# Editing a nanobody against endo-1,4-beta-xylanase

Target, endo-1,4-beta-xylanase from Panaeolus cyanescens: MQLVSLLITTLLSASASLASPAGSKLVSRASTPNSYGVSNGFYYRWWTDGQGHSNATYTNGPGGSYTVDWTNSQGDLYGGKGWATSSPTRVAHYEGTFQPNGNAYLSLYGLNKSPYGDYRVLESYGTYNPTDYYPILGQVTCDGATYDVIDIIRYPEGLEPIIHQFYSVRNPKLPNGYVEGSIDLACHLAGWASLGLNVEVDTAYWQVVITEGYSSSGYSNITIS

Starting nanobody, numbered sequentially rather than by an antibody scheme: EVQLVESGGGLVQAGGSLRLSCAASGRTFDKDIMGWFRQAPGKERTFVARITWLGGDTYYADSVKGRFTISRDNAKNTVYLQMNSLKPEDTAIYYCAALELGGFKPEYNYWGQGTQVTVSS

The two are predicted to dock like this:
């Protein structure tokens, strides 16, 4: 007896309108649209997470300068200038103003090829110091300053492979207002290696002196060289 | 504006194959992790597979290992999911998603509208 029953599945859901942020029609303050490119010889990136609540303006200035001005922004944003391809021997110089109001970072940022993820040399921050929440693995001394080293391991939804976010966190941080410094990345890479953290910079990816914000306000005006 | 558009779904008998496509637009993807997720009727959305855009490193849910293959074509901004040896329990709406590493916390911030896959016994 061979009865093949074709079950006609009724599609009860017209569409799974999942909680994706794309296509919001809510009237909110507009942020500078996400973009990347070259401005006055420097690579730049500007990004918000598309939550529709950001109120942030990114502006490329002359030479290596940029500004980020954000007020009561919701969610995640970053902006900065630097180089379209990374160098593990980069020495980044910066000068300007960093005035966070809430959770914000000023850092040299790039991507890891191995272990997969990113890194930050964190020169200053607002109300959130990541060393308050993650074990300090040791310290490195670079550019006349001491940095606490952490490795934040992330598990994005549905992934088993680990994303590593390595930090050198300046202790003490640069104060709010006027900031200047140099970041010798090779020094941090060597310091991380001495702590057993063998980080390979992904030289195919960009490397920027970056302002980041998360559900906060702030202002930065940074010139890199 | 970033957009992800899935295609290639349909009705297939158990043991059959389908190839899903996810066309990405709105920018050049260069640092993203691209993922496939699925949602069966009455259940929560679950992870299927992901690929790093530039490096091509893959990872799969246990339920699909050896049967599904994720791949990408960087020149076409397109991610694929080759689904072989399909089972009725693979019946779901399949979603493409993108995760950008440049934020404070890596999350899948961009999602497609989904494509229906129905596997009949």
């Amino acid at each position: 007896m061979q009865l093949v029953s074709l079950l006609i599945t009724t599609l009860l859901s017209a569409s799974a309108s999942l909680a994706s942020p794309a296509g919001s029609k809510l009237v909110s303050r507009a942020s500078t649209p996400n973009s990347y490119g070259v401005s006055n010889g420097f690579y730049y990136r500007w990004w918000t997470d598309g939550q529709g609540h950001s109120n942030a303006t990114y502006t490329n200035g002359p030479g290596g300068s940029y500004t980020v001005d954000w007020t009561n922004s919701q969610g995640d944003l970053y902006g900065g200038k630097g180089w379209a391809t990374s160098s593990p021997t980069r020495v980044a110089h910066y000068e300007g103003t960093f005035q966070p109001n809430g959770n914000a970072y000023l850092s040299l940022y790039g991507l890891n090829k191995s272990p997969y993820g990113d890194y930050r040399v964190l020169e200053s921050y607002g109300t959130y110091n990541p060393t308050d929440y993650y074990p300090i693995l040791g310290q490195v001394t670079c550019d006349g300053a001491t940095y606490d080293v952490i490795d934040i391991i992330r598990y994005p939804e549905g992934l088993e492979p680990i994303i590593h976010q390595f930090y050198s966190v300046r202790n003490p941080k640069l104060p709010n207002g006027y900031v200047e410094g140099s970041i010798d990345l090779a020094c941090h890479l060597a310091g991380w290696a001495s702590l057993g953290l063998n980080v390979e910079v992904d030289t195919a990816y960009w490397q920027v002196v970056i302002t980041e914000g998360y559900s906060s306000s702030g202002y930065s005006n940074i010139t890199i060289s | 504006e970033v957009q992800l558009v899935e295609s290639g779904g349909g009705l297939v008998q158990a043991g059959g194959s389908l190839r899903l496509s996810c066309a990405a637009s709105g920018r050049t993807f260069d640092k993203d992790i691209m993922g496939w997720f699925r949602q069966a009727p009455g259940k929560e959305r679950t992870f299927v597979a992901r690929i790093t855009w530039l490096g091509g490193d893959t990872y799969y849910a246990d339920s699909v290992k050896g049967r599904f293959t994720i791949s990408r074509d960087n020149a076409k901004n397109t991610v694929y999911l080759q689904m072989n040896s399909l089972k009725p329990e693979d019946t779901a709406i399949y979603y493409c998603a993108a995760l950008e590493l440049g934020g404070f916390k890596p999350e899948y911030n961009y999602w497609g509208q989904g494509t229906q896959v129905t596997v009949s016994s």

All structures and outcomes here are computed, and none has been confirmed by experiment.

## Step 1: L101→I + Y110→T

In the binder's CDR3, L101 rests against target L111, Y116 and I163, and Y110 hydrogen-bonds to target W47. Computed binding is essentially unchanged, so the starting design remains the incumbent. I101 keeps L111 and Y116 but loses I163, and T110 finds no stable partner. Neither lost contact seems essential.

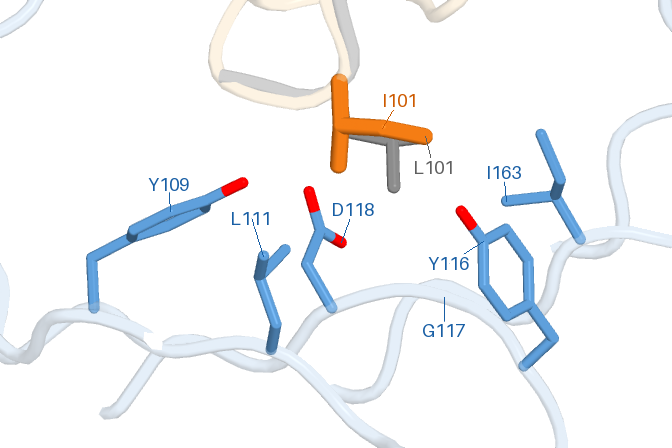
L101→I near target L111, Y116 and I163, with the old side chain gray, the new one orange and target residues blue. Throughout, dashed lines are the polar contacts of just the one model drawn; the text follows the consensus of the predictions, so the two can differ.

## Step 2: T28→I

T28 in CDR1 lies against target Y36. The variant comes out ahead in the prediction and becomes the incumbent. I28 has no lasting contact, but the pose shifts, bringing binder I33 onto target P161 and binder R50 onto target E160. The benefit may therefore be indirect.

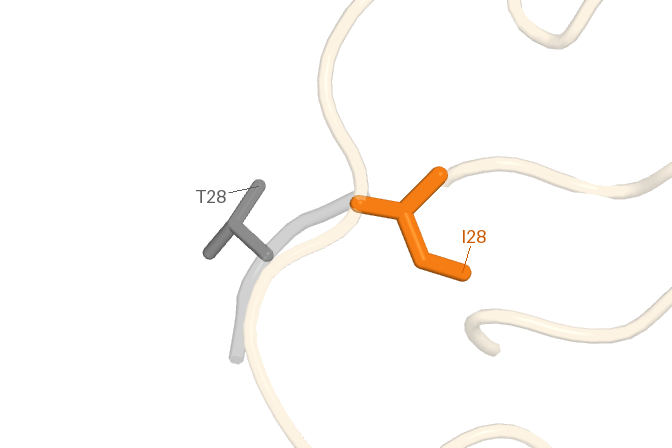
T28→I, with the old binder overlaid on the new pose and no target residue near enough to draw.

## Step 3: L101→H

Binder L101 now touches target L111, Y116, G117 and I163. Predicted binding is far weaker, and leucine stays. The variant cannot be placed reliably, so there are no contacts to explain the loss.

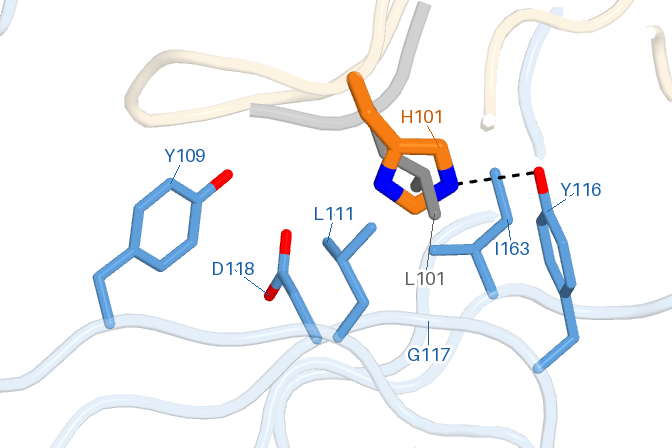
L101→H among target L111, Y116, D118 and I163.

## Step 4: I33→A + L101→H

The same histidine edit is paired with a trim of CDR1's I33, which touches target Y116 and P161. Computed binding goes up, and both edits enter the incumbent. In a shifted pose, H101 hydrogen-bonds to target Y116 and D118, while A33 only grazes Y116. Since histidine fares badly with I33 present, the smaller alanine probably allows a pose that satisfies the ring's polar atoms. Alanine alone is untested.

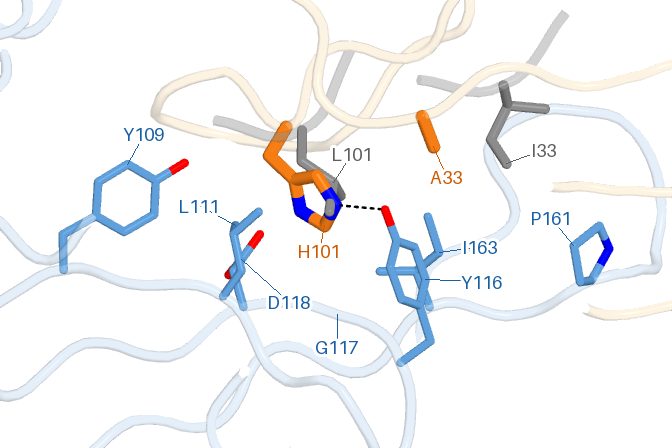
I33→A + L101→H with target Y116, D118 and P161.

## Step 5: G102→Y

G102 in CDR3 brushes target W47, D76, Y78 and Y109. Tyrosine is strongly disfavored by the calculation and is dropped. Y102 occupies the target patch around L111, Y116 and D118, while binder H101 moves toward target W47 and Y78. The bulky ring appears to displace histidine from its site.

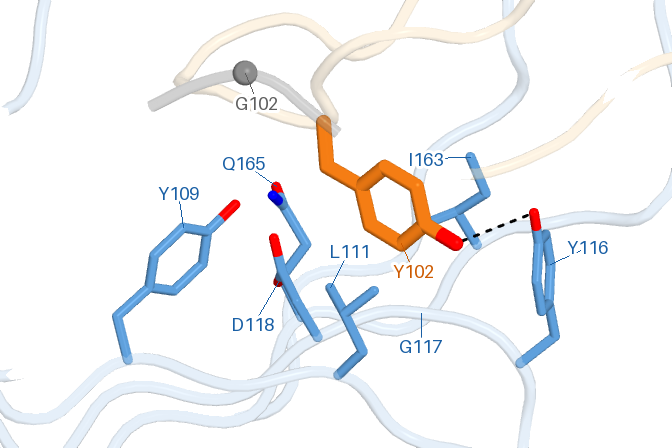
G102→Y beside target L111, Y116, D118 and I163.

## Step 6: L54→I + H101→F

L54 in CDR2 meets target Y205, including through a backbone hydrogen bond, and binder H101 bonds to target Y116 and D118. The pair comes out behind in the prediction, leaving the incumbent unchanged. I54 preserves the backbone bond. F101 fills histidine's site but cannot make its side-chain hydrogen bonds, a plausible cost, though the two edits are not separated.

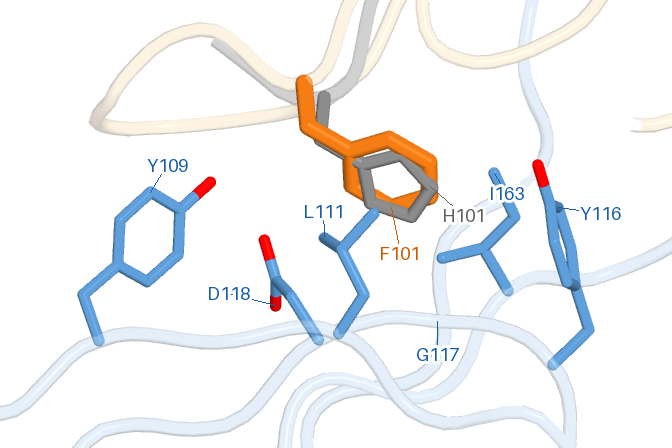
H101→F among target L111, Y116, D118 and I163.

## Step 7: N109→R

N109 in CDR3 has no stable target partner. Predicted binding is stronger with arginine, which joins the incumbent. R109 lies against target W47. Its length probably supplies the reach, and a positively charged group suits the face of an aromatic ring.

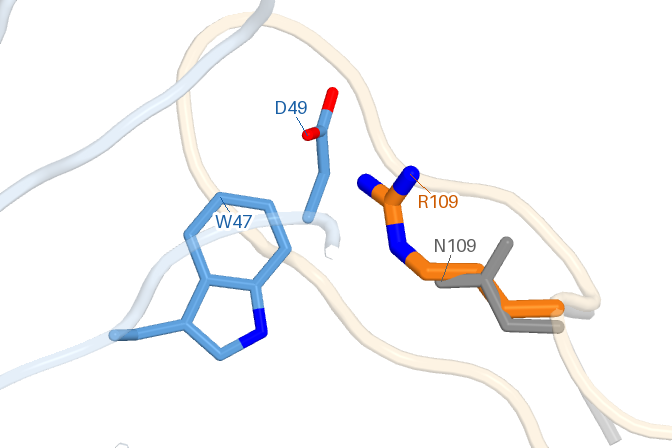
N109→R with target W47 and D49.

## Step 8: K31→E + P106→L

K31 in CDR1 makes no consistent contact, while P106 in CDR3 sits on target I163. Computed binding goes down sharply, and neither edit is kept. E31 skims target Y205, and L106 reaches target I163 and Q165. Binder F104 loses its backbone bond to Q165, and H101 its packing against target Y116 and G117. Proline may hold the loop in shape, although the charge reversal could also contribute.

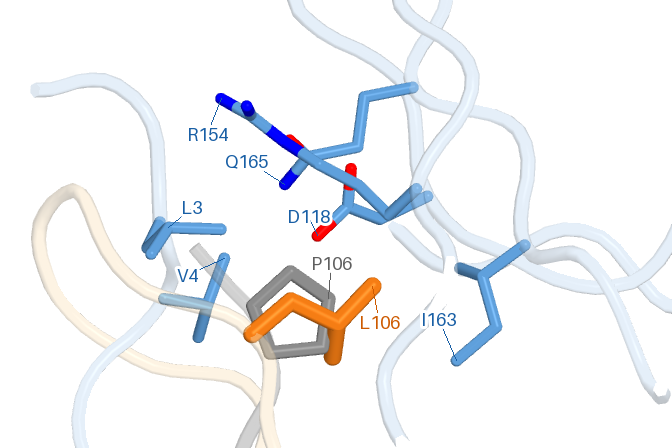
P106→L near target R154, I163 and Q165.

## Step 9: D32→N

D32 in CDR1 forms a backbone hydrogen bond with target Y205. The calculation heavily disfavors the edit, so aspartate stays. N32 loses that bond, and binder T52, W53 and L54 also lose interactions with Y205. Aspartate may help organize both loops around this tyrosine.

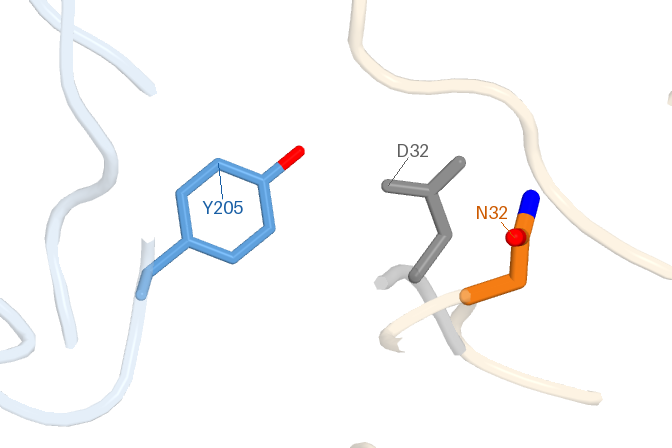
D32→N beside target Y205.

## Step 10: I28→T

Binder I28, still without a steady partner, reverts to threonine. Predicted binding is weaker, and the incumbent keeps isoleucine. T28 makes only glancing contact with target Y36. The result agrees with step 2, though direct contacts do not explain it.

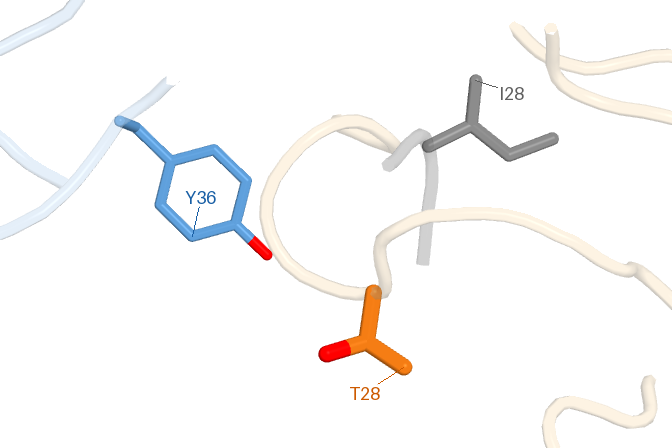
I28→T near target Y36, with the old binder overlaid on the new pose.

## Step 11: R27→Y + R109→F

R27 in CDR1 has no regular contact, and binder R109 leans on target W47. This variant comes out far behind in the prediction and is discarded. Y27 just reaches target N34, F109 fails to hold W47, and binder H101 loses its bond to target Y116. Losing the arginine–tryptophan pairing may matter, but either edit could be responsible.

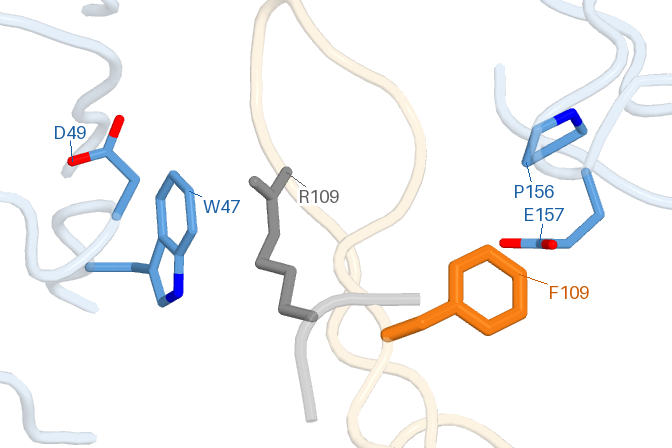
R109→F with target W47, D49, P156 and E157.

## Step 12: K31→L + G103→R

Binder K31 lacks a stable partner, while G103 in CDR3 makes a backbone hydrogen bond with target R120. Computed binding goes down steeply, and the incumbent stands. L31 remains unengaged. R103 gains a salt bridge to target D76 and contact with W47, but the R120 bond disappears. This stretch may need glycine's small size, although the leucine's share is unknown.

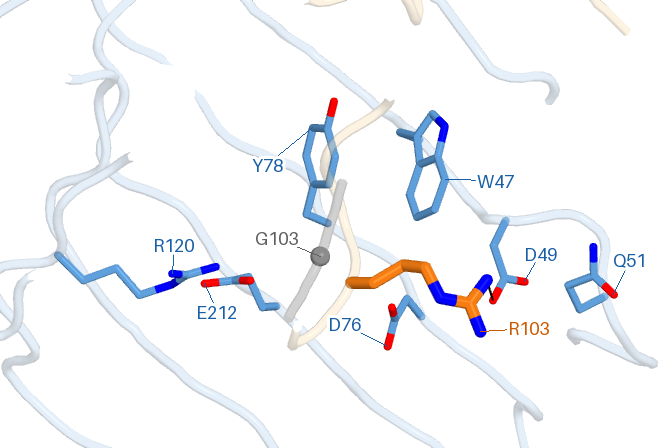
G103→R among target W47, D76 and R120.

## Step 13: R27→S + Y108→N

Binder R27 is unengaged, whereas Y108 in CDR3 covers target P156 and E157. Predicted binding is much weaker, so both edits are dropped. No dependable pose emerges. Removing the tyrosine's broad surface is a possible cause, but both variants that replace R27 fare badly, so that residue may matter too.

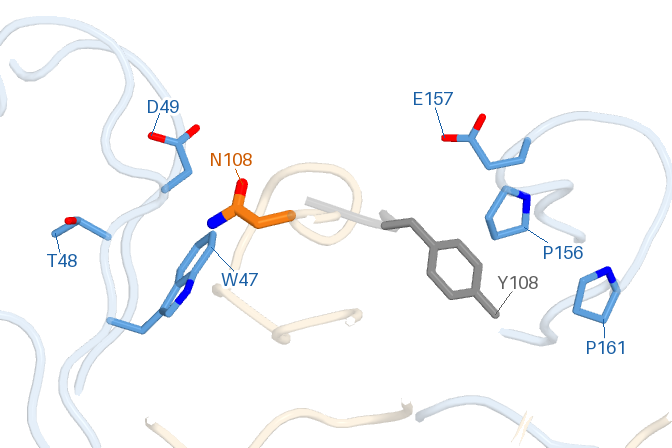
Y108→N near target P156 and E157, with the variant overlaid on the earlier design's pose.

## Step 14: G55→M

G55 in CDR2 lightly touches target A204 and Y205. Methionine is strongly disfavored by the calculation, and glycine stays. M55 makes only faint contacts, while binder T52 and W53 lose interactions with Y205 and binder D57 loses its packing against target K113. A side chain here probably distorts the turn.

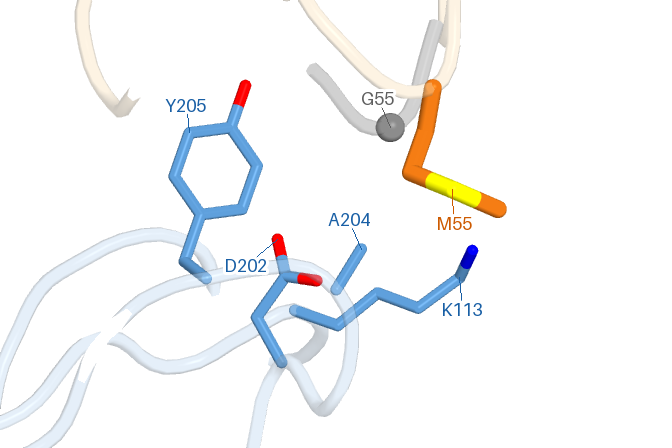
G55→M near target K113, D202, A204 and Y205.

## The final design and what the target wants

The best design carries T28→I + I33→A + L101→H + N109→R, and its predicted binding is far stronger than that of the starting nanobody.

Final sequence: EVQLVESGGGLVQAGGSLRLSCAASGRIFDKDAMGWFRQAPGKERTFVARITWLGGDTYYADSVKGRFTISRDNAKNTVYLQMNSLKPEDTAIYYCAALEHGGFKPEYRYWGQGTQVTVSS

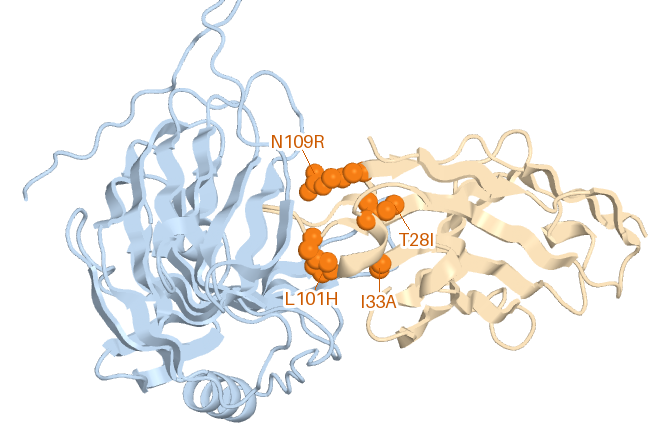
The final complex, with the target pale blue, the binder pale orange and side chains that differ from the start as orange spheres.

The predictions favor an interface led by CDR3. At binder position 101 they prefer a ring that can hydrogen-bond to target Y116 and D118, namely histidine, provided it comes with the small A33. At 109 they favor a long, positive side chain against target W47. Binder F104 lies against target Y105 and Y214, and binder Y108 against target P156 and E157, though neither aromatic is tested alone.

A second anchor is target Y205, held by backbone hydrogen bonds involving binder D32, W53 and L54. The calculation favors keeping aspartate at 32 and glycine at 55, and it prefers isoleucine to threonine at 28 without a clear contact to show why.

Bulk at binder 55 or 102 is best avoided. Replacing G103, P106 or Y108 also looks risky, on the weaker evidence of paired edits. In these predictions, a new contact seldom pays when it unsettles the neighboring residues.